Student: The target is a SiaC family regulatory phosphoprotein domain-containing protein from Bacteroidota.

Target sequence: MEDLFYEATHSTPGIALNSSTGTIELYGRSIPENAMNVYKPVLNWLDKYSVQPKETTTLNFKIEFFNTSSSKFILQILKKLEELHRQNFEVKVNWFYNDEDILDLAEDYKELVKIPFAFHEAVLK

Starting nanobody, numbered sequentially: EVQLVESGGGTVQPGGSLRLSCEVSGTIRLVILRGWDRQAPGKQRELVATIEVFSRTNYADSVKGRFAISRDKDKNTVYLEMNNLKPEDTAVYYCDVVRIGGDFVEDVRSWGQGTQVTVSS

A model of the two together, with the target as the first chain:
């Protein structure tokens, strides 16, 4: 199973998908014109990874700003992690935030998926 | 259960100003968009202004520079400041919110009952 890496651009997030450690990292800004092109590879990777996942899967969420279409795909990612958690694999979400709007939205996501969240105040640059 | 209550409508002369308010009550999660639509008699409902979670705003071309959308997070209230009003702004103005549905197959939109704005010449 291959790891995937996409460098951040001005409008698309950096993405690091590591199958050997079970670690998913998203960072930067996510304001793409076509969010499906950005996030579909992540969702496909998660589907393949979920066939034989690591005992612990960790999402490090470090996106500083994201648009409405990105919001929908972020929920899809979290729902796939919730499915792993339902199958008795450990799942952790580390949500990094630098303002109250991000934190408020993160708390909304936490209420919609039944997986552990940890919130970290940080400078996201 | 989500309830949206608009207020602040009324009758003004051309060039006048009004401030619409929309109080949102009930438990809502993952609201991705808040906004105002309007519908004039005999016309289709049209988008007026939106505000996203991170305060990004969008306006219909017909109201740019005259209308300003804002929100007060503590009061769960969305505002529309309308300046330099014209007769063509006469309509029922509806507050709306859009949230992500639980399975995110569809966005869920809720509207209020509307408030009348009349710009009389």
């Amino acid at each position: 199973m291959e790891d995937l890496f996409y460098e951040a651009t001005h409008s698309t997030p950096g993405i690091a998908l590591n199958s050997s450690t079970g670690t998913i990292e998203l960072y930067g800004r996510s304001i793409p014109e076509n969010a499906m092109n950005v996030y579909k590879p992540v969702l496909n990777w998660l589907d393949k990874y979920s066939v034989q996942p690591k005992e612990t899967t960790t999402l490090n969420f470090k996106i500083e700003f994201f648009n409405t279409s990105s919001s929908k795909f972020i929920l899809q990612i979290l729902k796939k992690l919730e499915e792993l958690h339902r199958q008795n694999f450990e799942v952790k979400v580390n949500w990094f935030y630098n303002d109250e709007d991000i934190l408020d939205l993160a708390e909304d996501y936490k209420e919609l998926v039944k997986i552990p969240f940890a919130f970290h105040e940080a400078v996201l640059k | 259960e989500v309830q949206l209550v608009e207020s602040g409508g009324g009758t003004v002369q051309p060039g006048g100003s009004l401030r619409l308010s929309c109080e949102v009550s009930g438990t809502i999660r993952l609201v991705i968009l808040r906004g105002w639509d309007r519908q004039a008699p005999g016309k289709q409902r049209e988008l007026v202004a939106t505000i996203e979670v991170f305060s990004r705003t969008n306006y219909a071309d017909s109201v740019k520079g005259r209308f300003a959308i804002s929100r007060d997070k503590d009061k769960n209230t969305v505002y529309l400041e309308m300046n330099n009003l014209k007769p063509e702004d006469t309509a029922v103005y509806y507050c709306d919110v859009v949230r992500i549905g639980g399975d995110f197959v569809e966005d869920v939109r809720s509207w209020g009952q509307g408030t009348q704005v009349t710009v009389s010449s």

Tutor: Every structure and binding outcome here is computed, not measured.

Student: The first trial puts tyrosine in place of the binder's Phe54 and glutamate in place of Ser55, both in CDR2, and arginine in place of Ile100 in CDR3. The starting design has no reliable pose, so their contacts are unknown. How would the interaction change?

Tutor: It is predicted to weaken. The variant has no reliable pose either, so contacts cannot explain why. The start remains the working design.

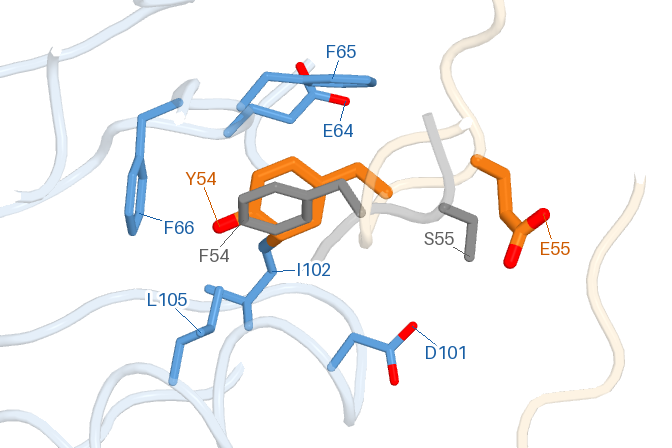
Tyr54 and Glu55 near target Phe65, Phe66 and Leu105, with old side chains gray, new ones orange and target residues blue. These views use one predicted model apiece and draw its polar contacts as dashes; the text goes by what most predictions agree on, which may be fewer bonds.

Student: Would phenylalanine in place of Leu30 in CDR1, with glutamine in place of Phe104 in CDR3, bind less well? Their contacts are also unknown.

Tutor: Yes, less well, by prediction. The placement stays too uncertain to suggest a reason, and both swaps are dropped.

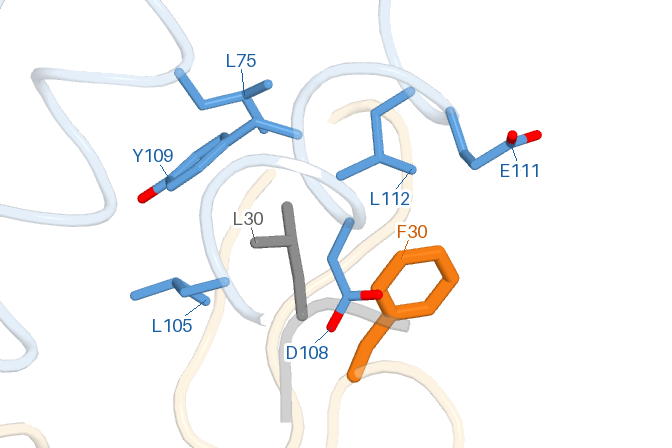
Phenylalanine in place of Leu30, near target Asp108, Tyr109 and Leu112.

Student: Is the binder improved by glutamate in place of Gly101, another CDR3 residue without known contacts?

Tutor: It appears so in the prediction, and this becomes the working design. Binder Glu101 makes no consistent target contact. Replacing a flexible glycine may restrict the loop's shape, but that is an inference.

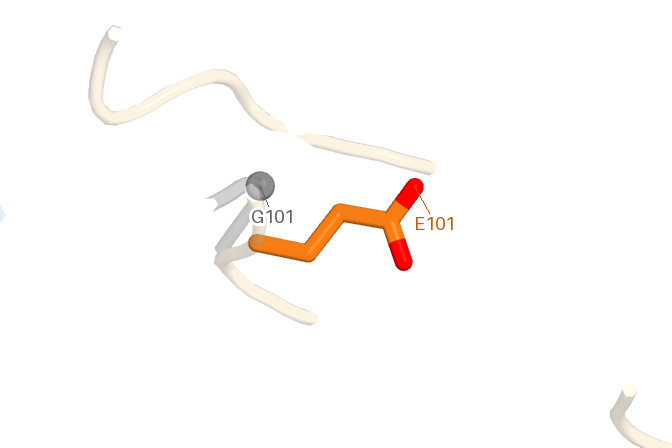
Glutamate in place of Gly101, with no target residue close enough to draw.

Student: Next come alanine in place of Gly102, which grazes target Lys79, and glutamate in place of Asp103, which forms a salt bridge with that lysine. How would you classify this variant?

Tutor: As affinity-enhancing in the model, so both swaps stay. Ala102 hydrogen-bonds through its backbone to target Lys79 and rests against Leu112, while Glu103 only brushes the lysine. The new bond and nonpolar contact may outweigh the lost salt bridge, though neither swap is tested alone.

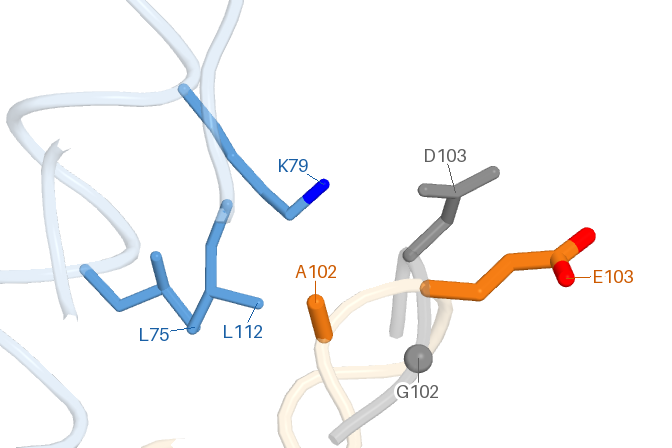
Ala102 and Glu103 beside target Leu75, Lys79 and Leu112.

Student: Binder Ile100 lies against target Ser71 and Lys72, and binder Asp107 touches Lys72 and forms a salt bridge with it. What happens with leucine in place of Ile100 and glutamate in place of Asp107?

Tutor: Predicted binding increases, and both are kept. Leu100 holds the old contacts and adds target Leu75, while binder Glu107 has no steady partner. Binder Ile32 gains a backbone hydrogen bond to target Thr68 and contact with Ser71. Binder Glu52 shifts its packing from Thr68 to Asn67, and Val105 leaves target Lys79. Leucine's different branching may seat the binder better against this helix.

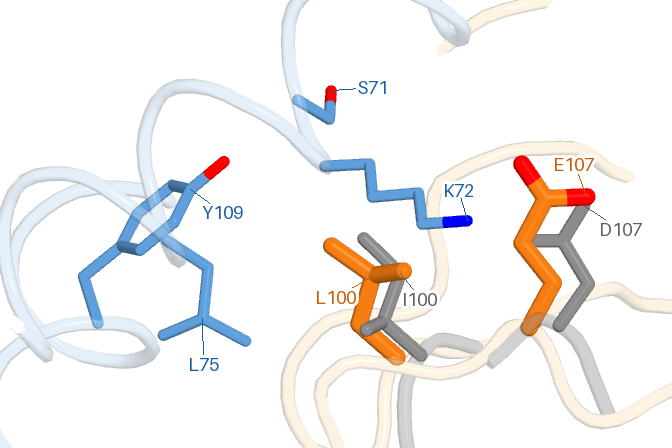
Leu100 and Glu107 near target Ser71, Lys72 and Leu75.

Student: Binder Leu30 now meets target Asp108, Tyr109 and Leu112, with a backbone hydrogen bond to Asp108. Arg56 in CDR2 skims target Ile31 and Asn67. How would phenylalanine in place of Leu30 and tyrosine in place of Arg56 change the interaction?

Tutor: They would weaken it greatly, the model suggests, so neither stays. Phe30 keeps leucine's contacts and adds target Leu105, and Tyr56 reaches Phe65, but binder Arg29 loses target Glu111. The rings may fit awkwardly, although the contacts hardly explain so large a drop.

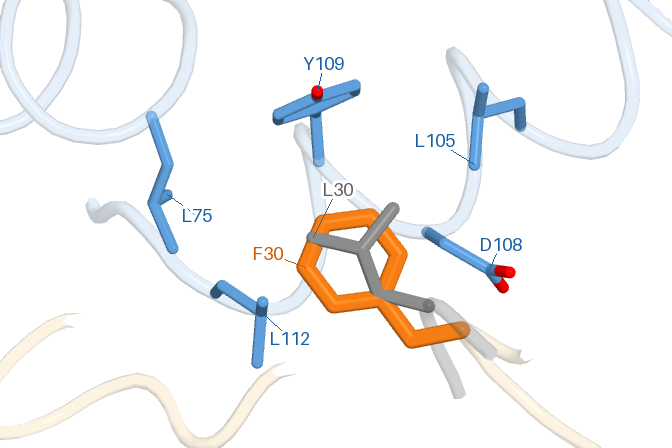
Phenylalanine in place of Leu30, among target Leu105, Asp108, Tyr109 and Leu112.

Student: In CDR2, Val53 touches target Leu105, and Phe54 sits against Phe65, Phe66, Ile102 and Leu105. Would tyrosine in place of each bind less well?

Tutor: Yes, predicted binding is weaker, and the working design stands. Tyr53 keeps Leu105, touches Phe66 and hydrogen-bonds to its backbone, but Tyr54 loses Leu105. Binder Leu30 gains target Leu75 and Leu105, while Glu52 loses Asn67. Two large rings with hydroxyls may suit this oily patch poorly.

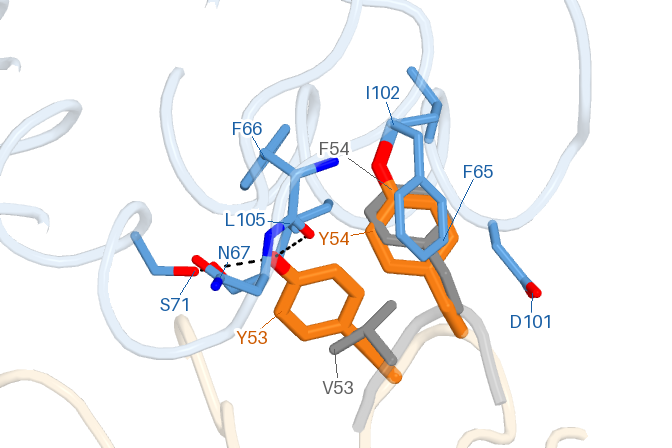
Tyr53 and Tyr54 beside target Phe65, Phe66, Ile102 and Leu105.

Student: Is the binder improved by asparagine in place of Ile28, which grazes target Asp108, and aspartate in place of Leu30, which lies on Asp108, Tyr109 and Leu112?

Tutor: It appears not; predicted binding worsens sharply, and both are discarded. No reliable pose remains. Aspartate would put a negative charge against nonpolar side chains and beside target Asp108, a plausible cause, though Asn28 may contribute.

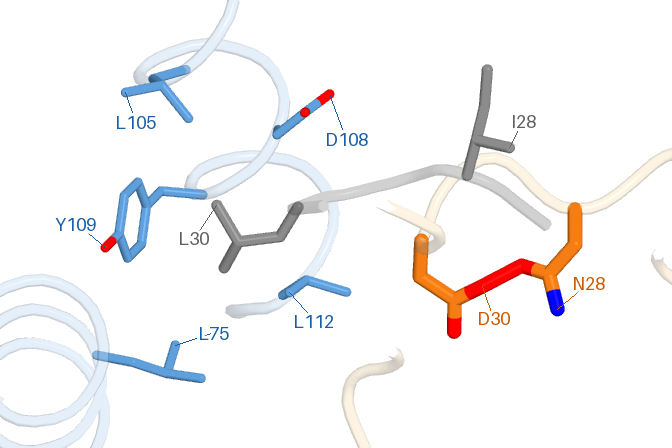
Asn28 and Asp30, laid onto the earlier design's pose, near target Asp108, Tyr109 and Leu112.

Student: Take asparagine in place of Arg29, which touches target Glu111, and glutamate in place of Leu100, which touches Ser71, Lys72 and Leu75. Does that enhance affinity, reduce it or leave it alone?

Tutor: It greatly reduces predicted affinity, so neither is kept. The pose again becomes uncertain. Glutamate probably covers target Leu75 poorly, even with Lys72 nearby, and asparagine removes a positive charge beside an acidic stretch.

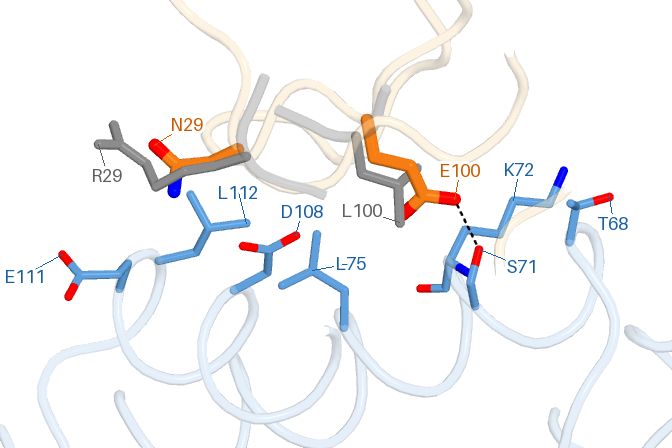
Asn29 and Glu100 with target Lys72, Leu75, Asp108 and Glu111.

Student: Suppose the only swap is alanine in place of Val53, which touches target Leu105. What happens to binding?

Tutor: It stays about the same in the prediction, so valine remains. Ala53 still reaches Leu105, suggesting that a methyl group is enough here.

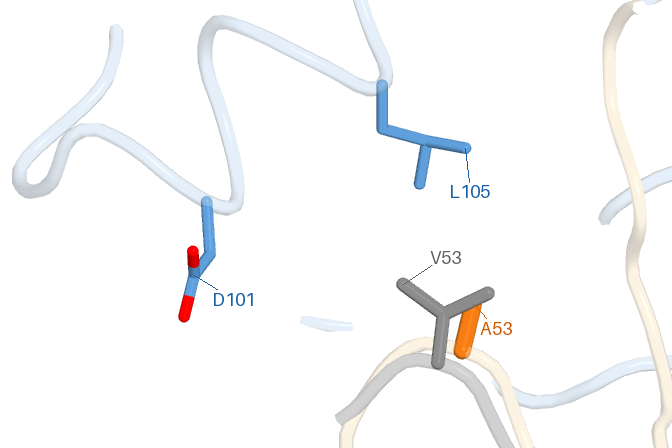
Alanine in place of Val53, near target Asp101 and Leu105.

Student: How would isoleucine in place of Val31 in CDR1, with leucine in place of Val98 and asparagine in place of Phe104 in CDR3, change the interaction? None of the old residues touches the target consistently.

Tutor: They are predicted to strengthen it, and all three join the working design. Leu98 just reaches target Thr68, while Ile31 and Asn104 have no steady contact. That explains little; an effect on loop shape is possible.

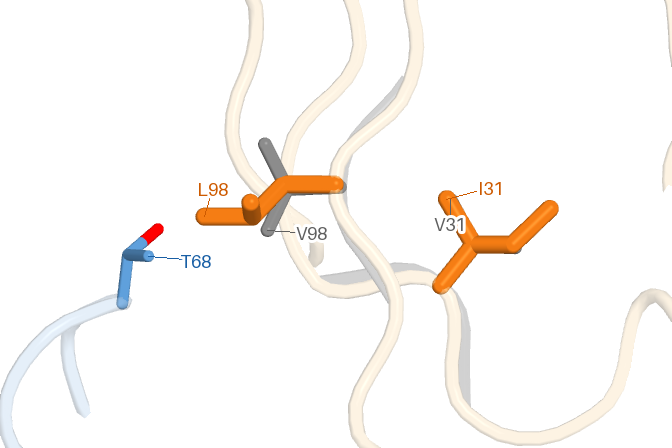
Ile31 and Leu98 with target Thr68.

Student: Would lysine in place of Arg29, which meets target Glu111, and leucine in place of Phe54, on the patch around target Phe65 and Phe66, bind less well?

Tutor: No, about as well by prediction, and neither is adopted. Lys29 forms salt bridges with target Asp108 and Glu111. Leu54 keeps all of phenylalanine's partners and adds target Asp101. Each swap preserves charge or nonpolar character, which may be why so little changes.

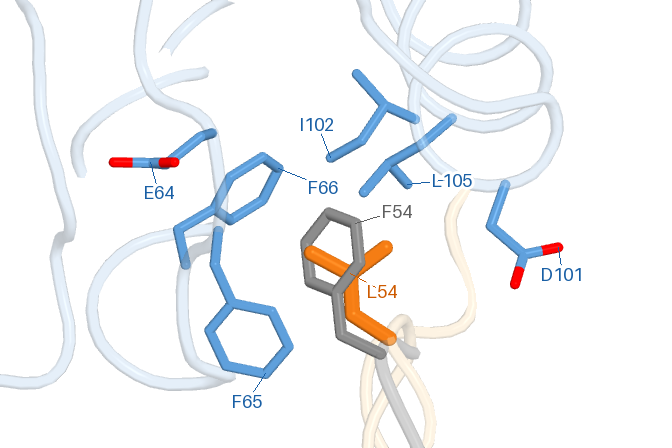
Leucine in place of Phe54, among target Phe65, Phe66, Asp101, Ile102 and Leu105.

Student: Is the binder improved by isoleucine in place of Leu98, which brushes target Thr68, and arginine in place of Leu100, which rests on Ser71, Lys72 and Leu75?

Tutor: It appears not; predicted binding falls steeply, so both leucines stay. The variant has no dependable pose. Arginine would bring a long, positive side chain beside target Lys72 and nonpolar Leu75, making it the likelier cause.

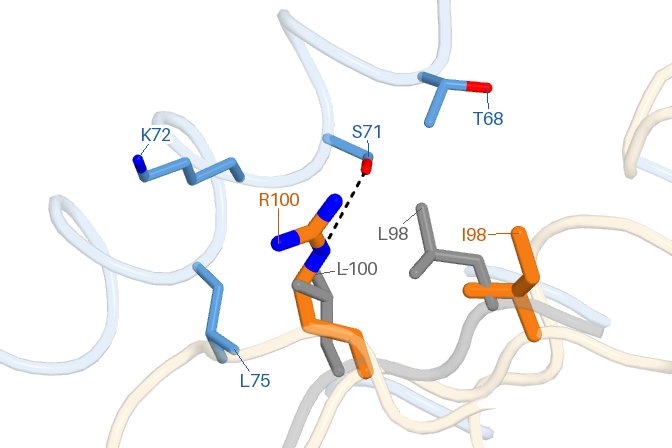
Ile98 and Arg100 near target Thr68, Ser71, Lys72 and Leu75.

Student: How would you classify valine in place of Arg56, tryptophan in place of Leu100 and glutamate in place of Val105? Arg56 skims target Ile31 and Asn67, Leu100 covers Ser71, Lys72 and Leu75, and Val105 touches Lys72, Leu75 and Gln76.

Tutor: As strongly affinity-reducing in the model, and none is kept. No trustworthy pose emerges. Tryptophan may be too bulky, and glutamate removes another nonpolar partner of target Leu75, but the effects cannot be separated.

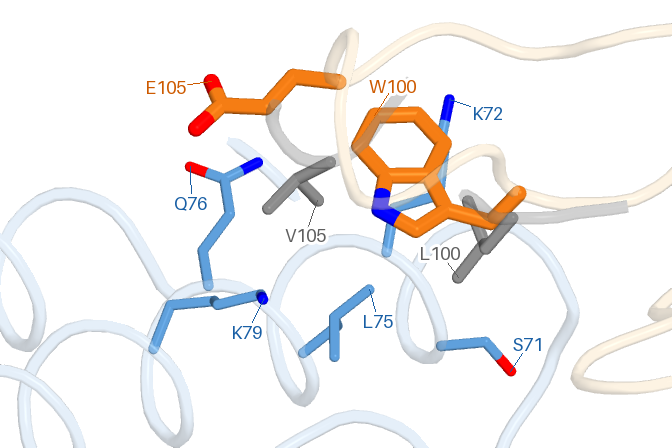
Trp100 and Glu105 beside target Lys72, Leu75 and Gln76.

Student: What happens with alanine in place of Val53 and leucine in place of Phe54 together? Both old residues touch target Leu105, and Phe54 also meets Phe65, Phe66 and Ile102.

Tutor: Predicted binding increases, and the pair is carried forward. Those contacts survive, and Leu54 adds target Asp101. Each swap appeared earlier in a neutral variant, so two smaller neighbors may fit better jointly, though the rest of the binder also differs between those trials.

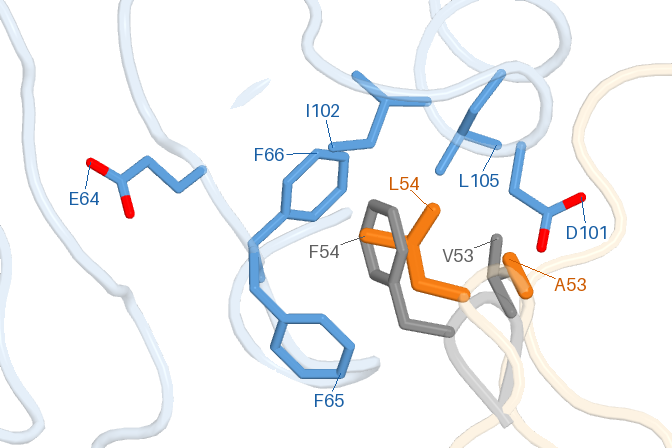
Ala53 and Leu54 among target Phe65, Phe66, Asp101, Ile102 and Leu105.

Student: Binder Leu30 now touches target Leu75, Asp108, Tyr109 and Leu112, and Leu100 still meets Ser71, Lys72 and Leu75. How would methionine in place of Leu30 and phenylalanine in place of Leu100 change the interaction?

Tutor: They are expected to weaken it greatly, so both are dropped. Met30 trades target Leu75 for Leu105 and keeps the backbone bond to Asp108, while Phe100 has the same partners as leucine. Binder Glu52 gains a hydrogen bond to target Thr68, but Ala102 loses Leu112. These modest changes hardly explain the drop; shape may matter as well as nonpolar character.

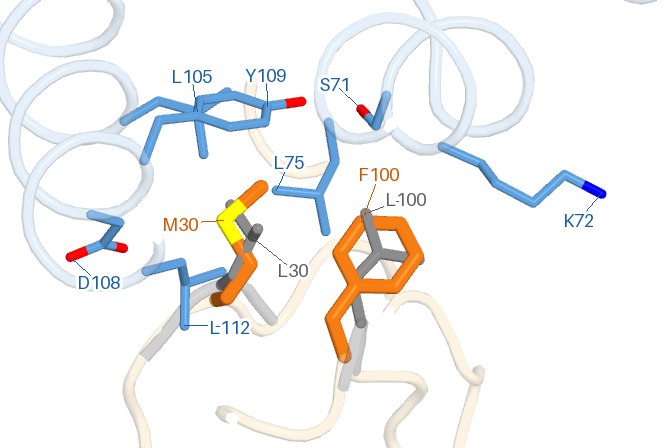
Met30 and Phe100 with target Ser71, Lys72, Leu75, Tyr109 and Leu112.

Student: Which design comes out best overall?

Tutor: The working design that gained Ala53 and Leu54. It has a confident modelled interface and is predicted to bind far better than the start.

Final sequence: EVQLVESGGGTVQPGGSLRLSCEVSGTIRLIILRGWDRQAPGKQRELVATIEALSRTNYADSVKGRFAISRDKDKNTVYLEMNNLKPEDTAVYYCDVLRLEAENVEEVRSWGQGTQVTVSS

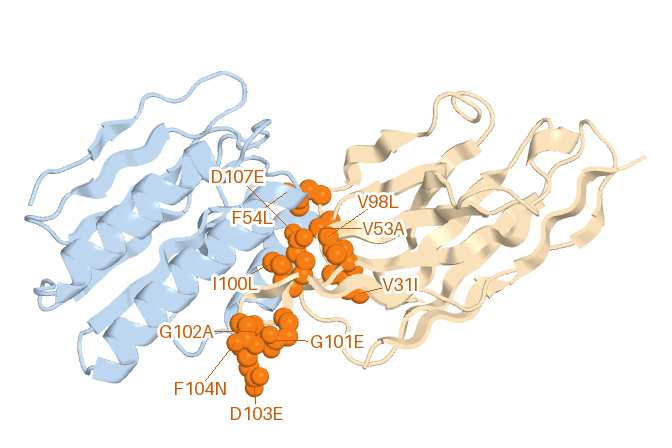
The whole final complex, with the target pale blue, the binder pale orange and side chains that differ from the start as orange spheres.

Student: What does this target want from a binder?

Tutor: The predictions favor medium-sized nonpolar side chains against its helices. Binder Leu30 covers target Leu75, Tyr109 and Leu112, while Leu100 and Val105 also meet Leu75. In CDR2, they favor small Ala53 beside Leu54 on the patch formed by target Phe65, Phe66, Ile102 and Leu105.

Polar contacts accompany this packing. The backbones of binder Leu30, Ile32 and Ala102 hydrogen-bond to target Asp108, Thr68 and Lys79, respectively, and binder Glu52 bonds to the backbone of Thr68. Positive side chains suit the acidic helix: binder Arg29 pairs with target Asp108, and framework Lys73, never varied, with Asp101 and Asp104.

The predictions disfavor charges or aromatic rings at binder positions 30 and 100, methionine at 30, and paired tyrosines at 53 and 54, though each was tried only alongside other swaps. Extra contacts alone do not ensure better predicted binding, and loop residues that hardly touch the target can still matter.